# Side-chain swaps in a nanobody against a transglycosylase SLT domain protein

The target was a transglycosylase SLT domain-containing protein from the Bacteroidota/Chlorobiota group, possibly a single domain of it. The site combined tyrosine-rich helical surfaces with neighboring loops.

Target sequence: MKKIIMLLYILAVTTQAGFCPNREKELIIVASEPIKPYQRLIYAVGMVESSLDTLAYNPVEKATGYFQVRPIRLKDFNDRTGKKYKLGDMYDYYKAEEVFLYYATLDLEKTAKAWNGSGYKTEKYWQKVKKYLQ

Starting nanobody (122 residues): QVQLQESGGGLVQAGGSLRLSCAASGSTFSIIAMGWYRQAPGKEREFVATIFHFGFADYADSVKGRFTISRDNAKNTVYLQMNSLKPEDTAVYYCAVRLGGRLRRPDEYDYWGQGTQVTVSS

This is the structural model for those sequences.
Amino acid sequence: MKKIIMLLYILAVTTQAGFCPNREKELIIVASEPIKPYQRLIYAVGMVESSLDTLAYNPVEKATGYFQVRPIRLKDFNDRTGKKYKLGDMYDYYKAEEVFLYYATLDLEKTAKAWNGSGYKTEKYWQKVKKYLQ
Amino acid sequence: QVQLQESGGGLVQAGGSLRLSCAASGSTFSIIAMGWYRQAPGKEREFVATIFHFGFADYADSVKGRFTISRDNAKNTVYLQMNSLKPEDTAVYYCAVRLGGRLRRPDEYDYWGQGTQVTVSS
């Protein structure tokens, strides 16, 4: 009886919106590699953000690495995942890829826009990324 | 210092196939991209294909659908499967690698192989 109640409580807590793990990652990453549409998106975002430079650094934004991860993005990722990555870890392509794909959804356009931010400027960003997808 | 060992070139009749290989050694840095370029006599070196360690591959228009690039990250080896070969594919094929680090342009590579001859007869 107590074990059944505990299991039902655990299931109820884990299905709440605020604690949903990113199940879409299982559909995006297969055999330890992103699926082809997301491989192409990673290339396109890298072209726009850093010209594929894993050691890129923008001192104004402190944007770091292949994906130009900013400190506020990294803090959000660490808070959500329990990771303790430092900004310098974003020079490591695989750690930076992990951060990028954490925010990925099943929609390529939404994924790219969410990486850039919000508002009308994300459409201009998407148009830049889209040129490398074709 | 990275060393590149190319193999698999040779003479083949039109419509035939060849598979090129290039193994990279001597690097302590991740190889972010591996690719193939070719140079026909009297022509500029031209892009053929590239593949990134995350799996993305890109091809010159002239080889799309006929050539397939792949890589084995554990061996730091890139392959070029060339099918439906044409006489205009005759060239010296060069392996190129890009280490993790600063890239100025997508077509700039840090190290180049010595080249392997591919000759396609009519």

Both chains were numbered sequentially, without an antibody numbering scheme. Every structure and binding outcome was computed, and none came from experiment.

Initially, the nanobody's CDR2 residues F52, H53, F54 and F56 lay mainly against target helices, around Y43, Y93 and Y94. CDR1 reached target Y66, and CDR3 met target M47, D53 and T54. Each candidate was built on and compared with the baseline, the best design up to that point.

## H53→W

The predicted effect of H53→W was negative. Nanobody H53 had rested against target Y93 and Y94, whereas the tryptophan candidate could not be placed reliably. The fused indole rings may have fitted poorly there.

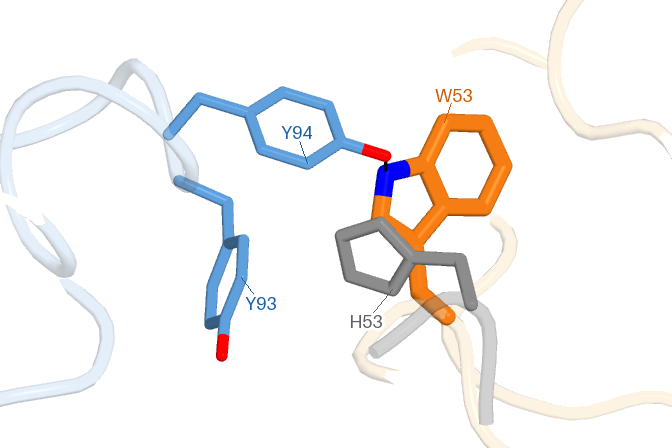
H53→W near target Y93 and Y94, with the old side chain gray, the new one orange and target residues blue. Only one of the repeated predictions is pictured each time, with dashes for its possible hydrogen bonds; the text follows the consensus of the predictions, so the two can differ.

## I32→L + R98→K

I32→L + R98→K was predicted to be beneficial and became the baseline. Nanobody position 32 moved its contact from target Y66 to Y93, while neither residue at 98 engaged the target consistently. In CDR3, L103 lost target D53 and P106 lost M47. Leucine's shape may have suited the tyrosines better, but the swaps were not separated.

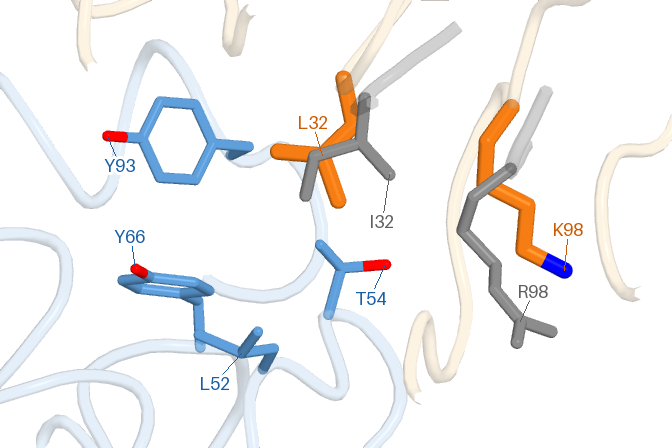
I32→L + R98→K, with target L52, T54, Y66 and Y93.

## G55→R

The calculation strongly disfavored G55→R. Nanobody G55 had only grazed target Q39, and arginine left the binding mode unresolved. Glycine may have allowed a CDR2 turn that a side chain would strain or crowd.

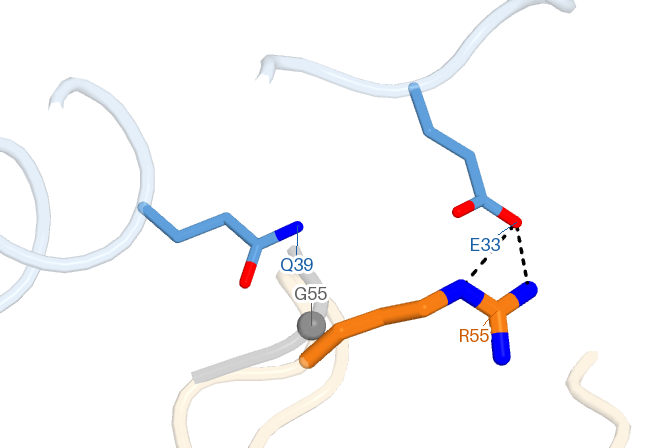
G55→R beside target E33 and Q39.

## G55→S + G100→S

G55→S + G100→S was expected to reduce affinity sharply. The nanobody glycines had lightly brushed target Q39 and T54, respectively, and no dependable complex emerged with the serines. Even small side chains might disturb these loops, though either swap could have been responsible.

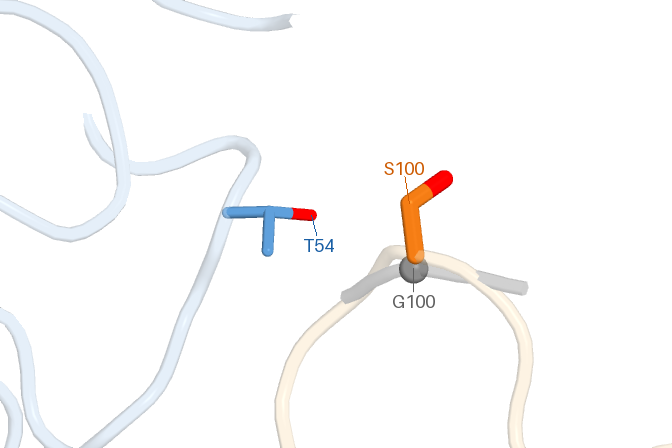
G100→S beside target T54.

## S30→R + H53→V

S30→R + H53→V had a large positive predicted effect, and both swaps were carried forward. Nanobody S30 had lain against target Y94, whereas R30 merely skimmed L55. V53 contacted target Y93 and Y94, where histidine in the baseline met only Y94, and nanobody F54 gained target Y66. Better nonpolar packing was a plausible cause, but neither swap could be credited alone.

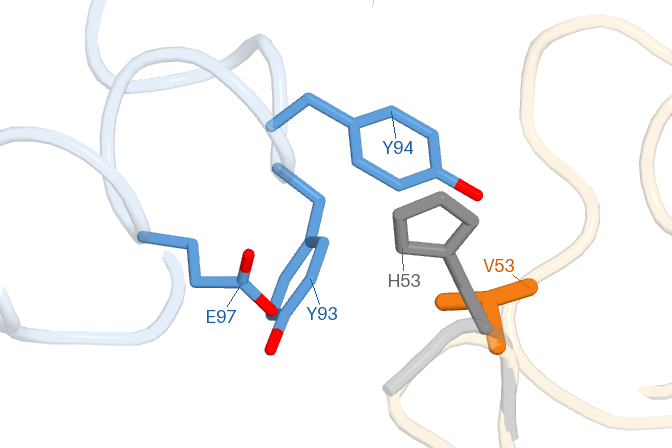
H53→V with target Y93, Y94 and E97.

## F54→L + G100→R

F54→L + G100→R was predicted to be highly deleterious, and no reliable pose was found. Nanobody F54 had nestled among target Q39, I42, Y43, Y66 and Y93, while G100 shared a backbone hydrogen bond with target T54. Losing the broad ring, crowding the CDR3 backbone, or both could have explained the result.

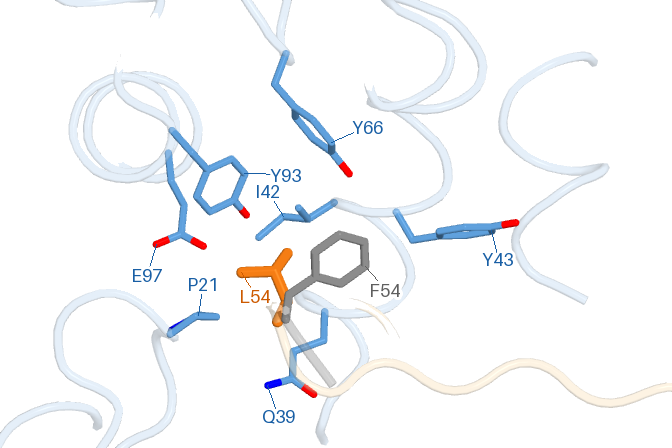
F54→L among target residues including Q39, I42, Y43, Y66 and Y93.

## L32→V

L32→V was heavily disfavored by the calculation. In this baseline, nanobody L32 touched target L52 and Y66; with valine, the placement became uncertain. The shorter, β-branched side chain probably lacked the reach to fill that hydrophobic space.

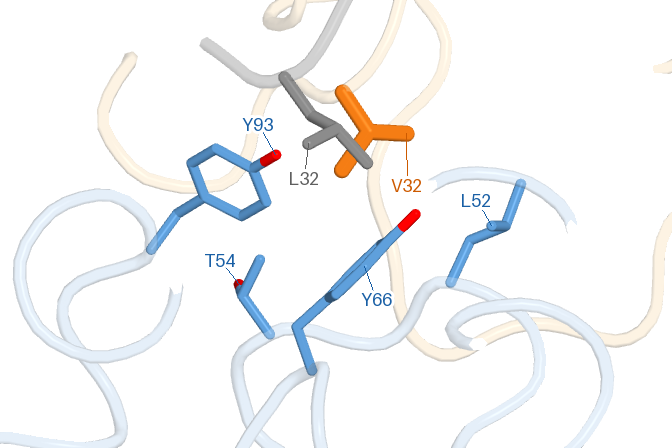
L32→V near target L52, T54, Y66 and Y93.

## G100→S + L103→I

G100→S + L103→I was expected to reduce affinity. Nanobody S100 still hydrogen-bonded to target T54 and also packed against it, but glycine's backbone-to-backbone bond was no longer seen. Nanobody L103 had contacted target L52, whereas I103 only grazed D53. The lost hydrophobic contact or altered backbone pairing may have outweighed serine's contribution.

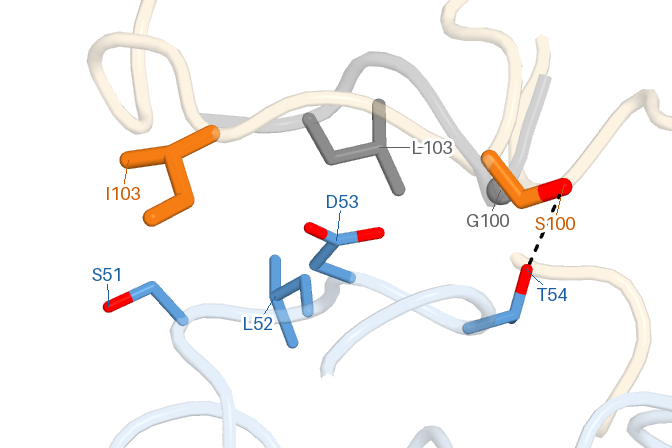
G100→S + L103→I along target S51, L52, D53 and T54.

## L32→V + F54→Y

The predicted effect of L32→V + F54→Y was strongly negative. Nanobody L32 and F54 had both contacted target Y66 within a wider hydrophobic patch, and the candidate had no trustworthy pose. Valine alone had produced a similar result, so tyrosine's contribution could not be judged.

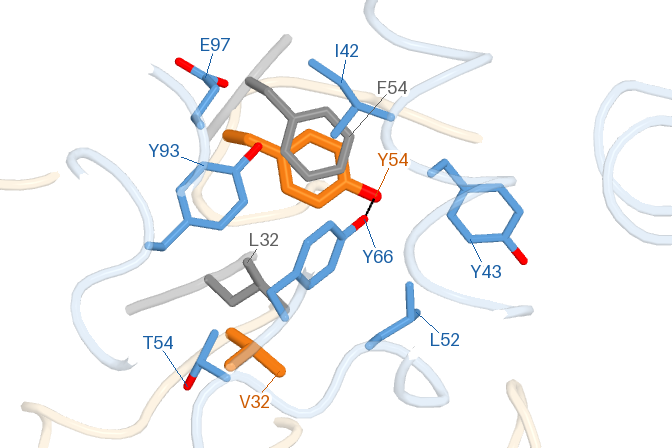
L32→V + F54→Y, with target residues including Y43, L52, Y66 and Y93.

## F54→Y + F56→L

The calculation disfavored F54→Y + F56→L by a wide margin. Nanobody Y54 retained target I42, Y43 and Y93 but lost Q39 and Y66. L56 kept phenylalanine's packing against target Q39, R40 and Y43, without its backbone hydrogen bond to Q39. An added hydroxyl at 54 or reduced surface at 56 may have loosened the fit.

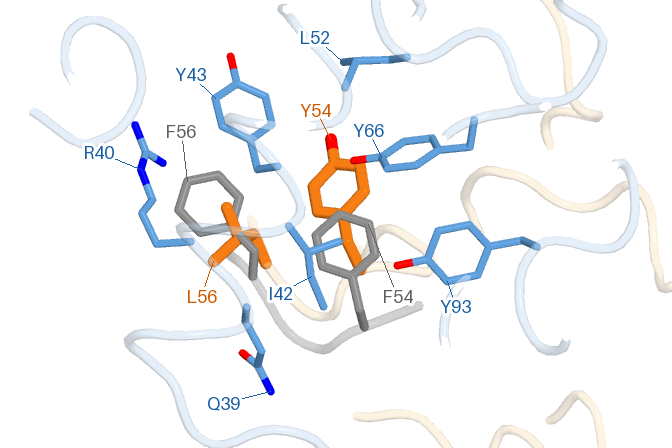
F54→Y + F56→L, with target residues including Q39, R40, Y43, Y66 and Y93.

## L32→Y + F52→R

L32→Y + F52→R was expected to reduce affinity greatly. Nanobody L32 had met target L52 and Y66, and nanobody F52 had met target Y43 and L52. The candidate's orientation was unresolved, perhaps because a bulky ring and a charge entered this largely nonpolar patch together.

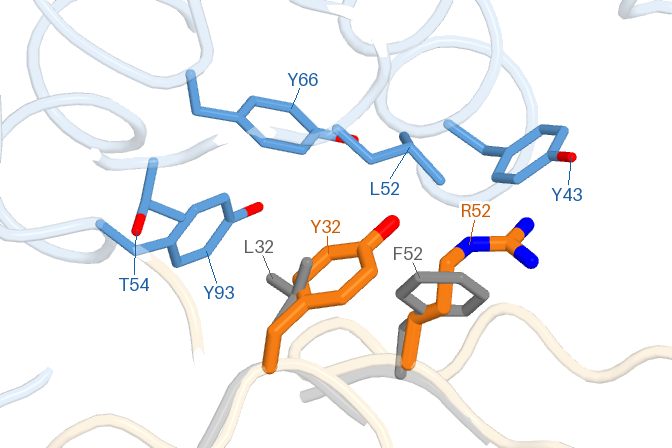
L32→Y + F52→R laid onto the earlier design's pose, with target Y43, L52 and Y66.

## F29→Y + G55→I

F29→Y + G55→I was predicted to be severely deleterious and yielded no dependable complex. Nanobody F29 had made no stable target contact, and G55 lay just within reach of target E33 and Q39. The result again fitted a need for glycine at 55, although an effect of Y29 on CDR1 remained possible.

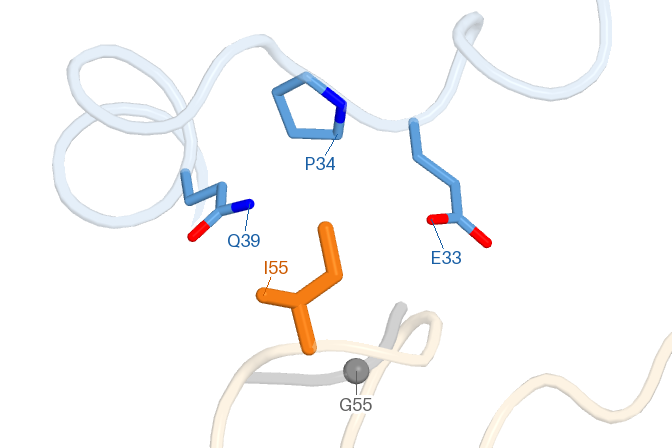
G55→I near target E33, P34 and Q39.

## V53→Y

V53→Y was favored by the calculation and became the baseline. Nanobody Y53 kept valine's contact with target Y94 but not Y93. Nanobody R30 gained target Y94, while L32 gained Y93 and a backbone hydrogen bond to Y94. Meanwhile, nanobody F52 and L103 lost packing against target L52, and F54 lost Y66. The ring apparently shifted the interface toward Y94, which also suggested that bulk alone did not explain the earlier tryptophan result.

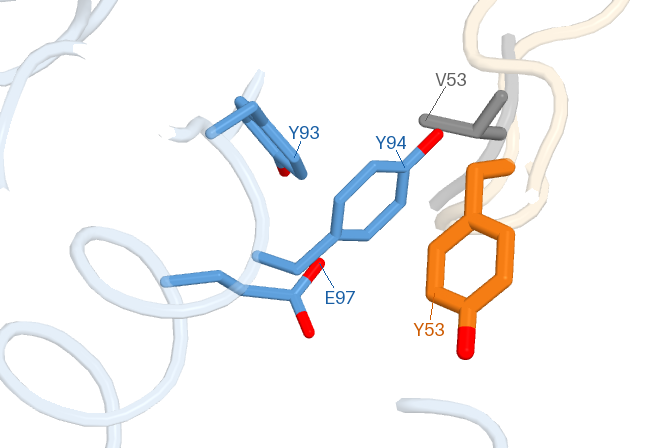
V53→Y with target Y93, Y94 and E97.

## R102→Q

R102→Q had a large negative predicted effect. Nanobody R102 had lain against target D53, and the glutamine candidate could not be positioned with confidence. Arginine's length and positive charge probably suited this acidic neighbor, although no salt bridge was identified.

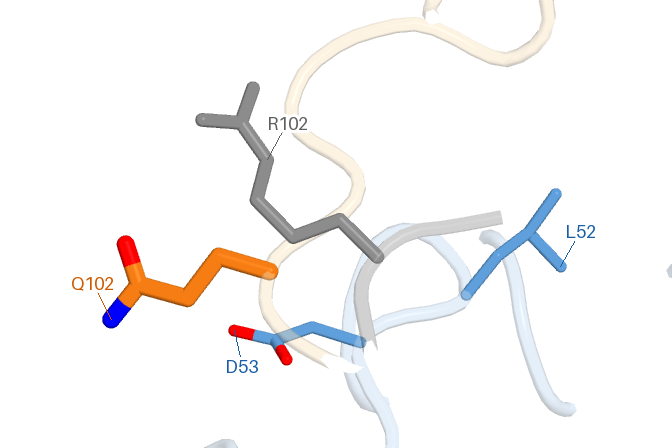
R102→Q beside target L52 and D53.

## F52→L + F56→Q

F52→L + F56→Q was strongly disfavored by the calculation, leaving no reliable binding mode. Both nanobody phenylalanines had contacted target Y43, and F56 also covered Q39 and R40. Loss of aromatic surface around Y43 was a likely cause, but the share of each swap was unknown.

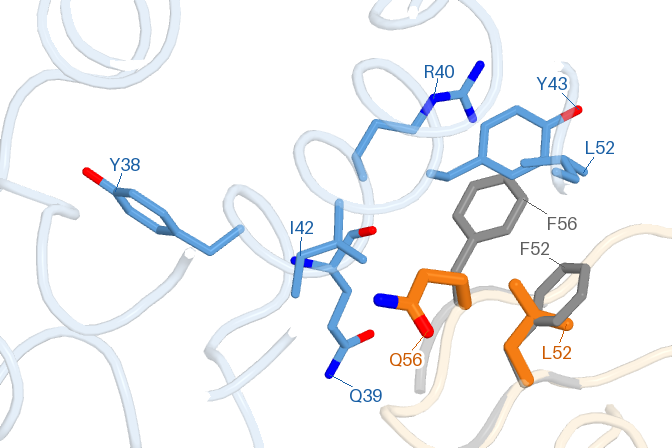
F52→L + F56→Q laid onto the earlier design's pose, with target residues including Q39, R40 and Y43.

## L99→N + R102→E

L99→N + R102→E was expected to reduce affinity substantially, and its pose was uncertain. Nanobody L99 had lacked a persistent target contact, whereas R102 adjoined target D53. Glutamate may have repelled that aspartate, consistent with the glutamine result, though N99 could also have altered the loop.

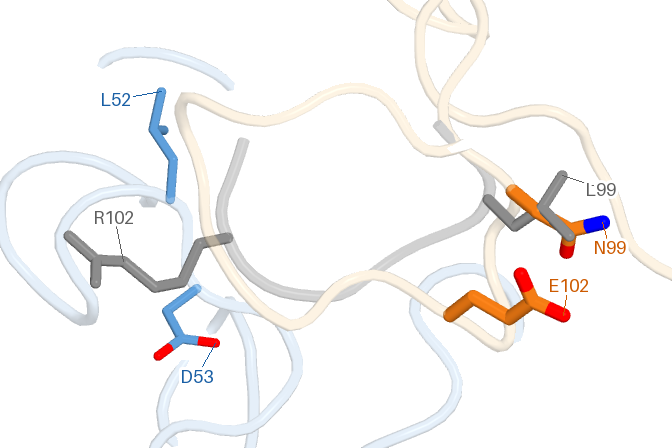
L99→N + R102→E laid onto the earlier design's pose, with target L52 and D53.

## Final design and target preferences

The best design carried S30→R, I32→L, H53→Y and R98→K relative to the start. It was predicted to bind far better, with a confidently modelled interface.

Final nanobody: QVQLQESGGGLVQAGGSLRLSCAASGSTFRILAMGWYRQAPGKEREFVATIFYFGFADYADSVKGRFTISRDNAKNTVYLQMNSLKPEDTAVYYCAVKLGGRLRRPDEYDYWGQGTQVTVSS

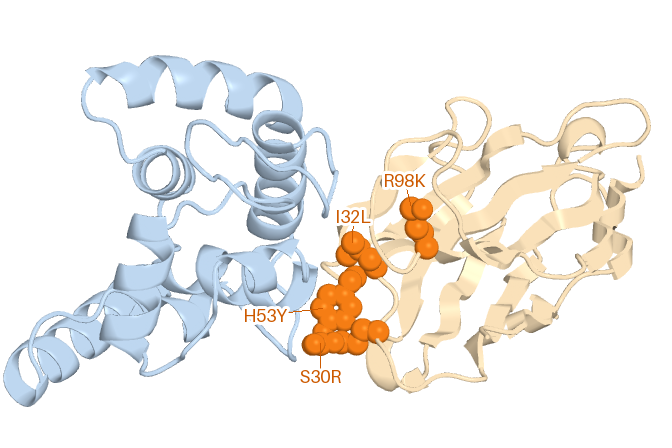
The final complex, with the target pale blue, the nanobody pale orange and side chains differing from the start as orange spheres.

The predictions favored an aromatic CDR2 against the target helices: nanobody F52 on target Y43, F54 among Q39, I42, Y43 and Y93, and F56 across Q39, R40 and Y43. Every candidate replacing one of these phenylalanines was disfavored, although each carried a second swap. Around target Y93 and Y94, the preferred nanobody residues were leucine at 32 and tyrosine at 53, accompanied by R30.

Along the target's S51–T54 loop, the favored design used backbone hydrogen bonds from nanobody G101 and L103, packing from R104, and a long, positive side chain at 102 beside target D53. The single swaps argued against valine at 32, tryptophan at 53, arginine at 55 and glutamine at 102. Paired swaps further suggested keeping G55 and G100 and avoiding a negative charge at 102.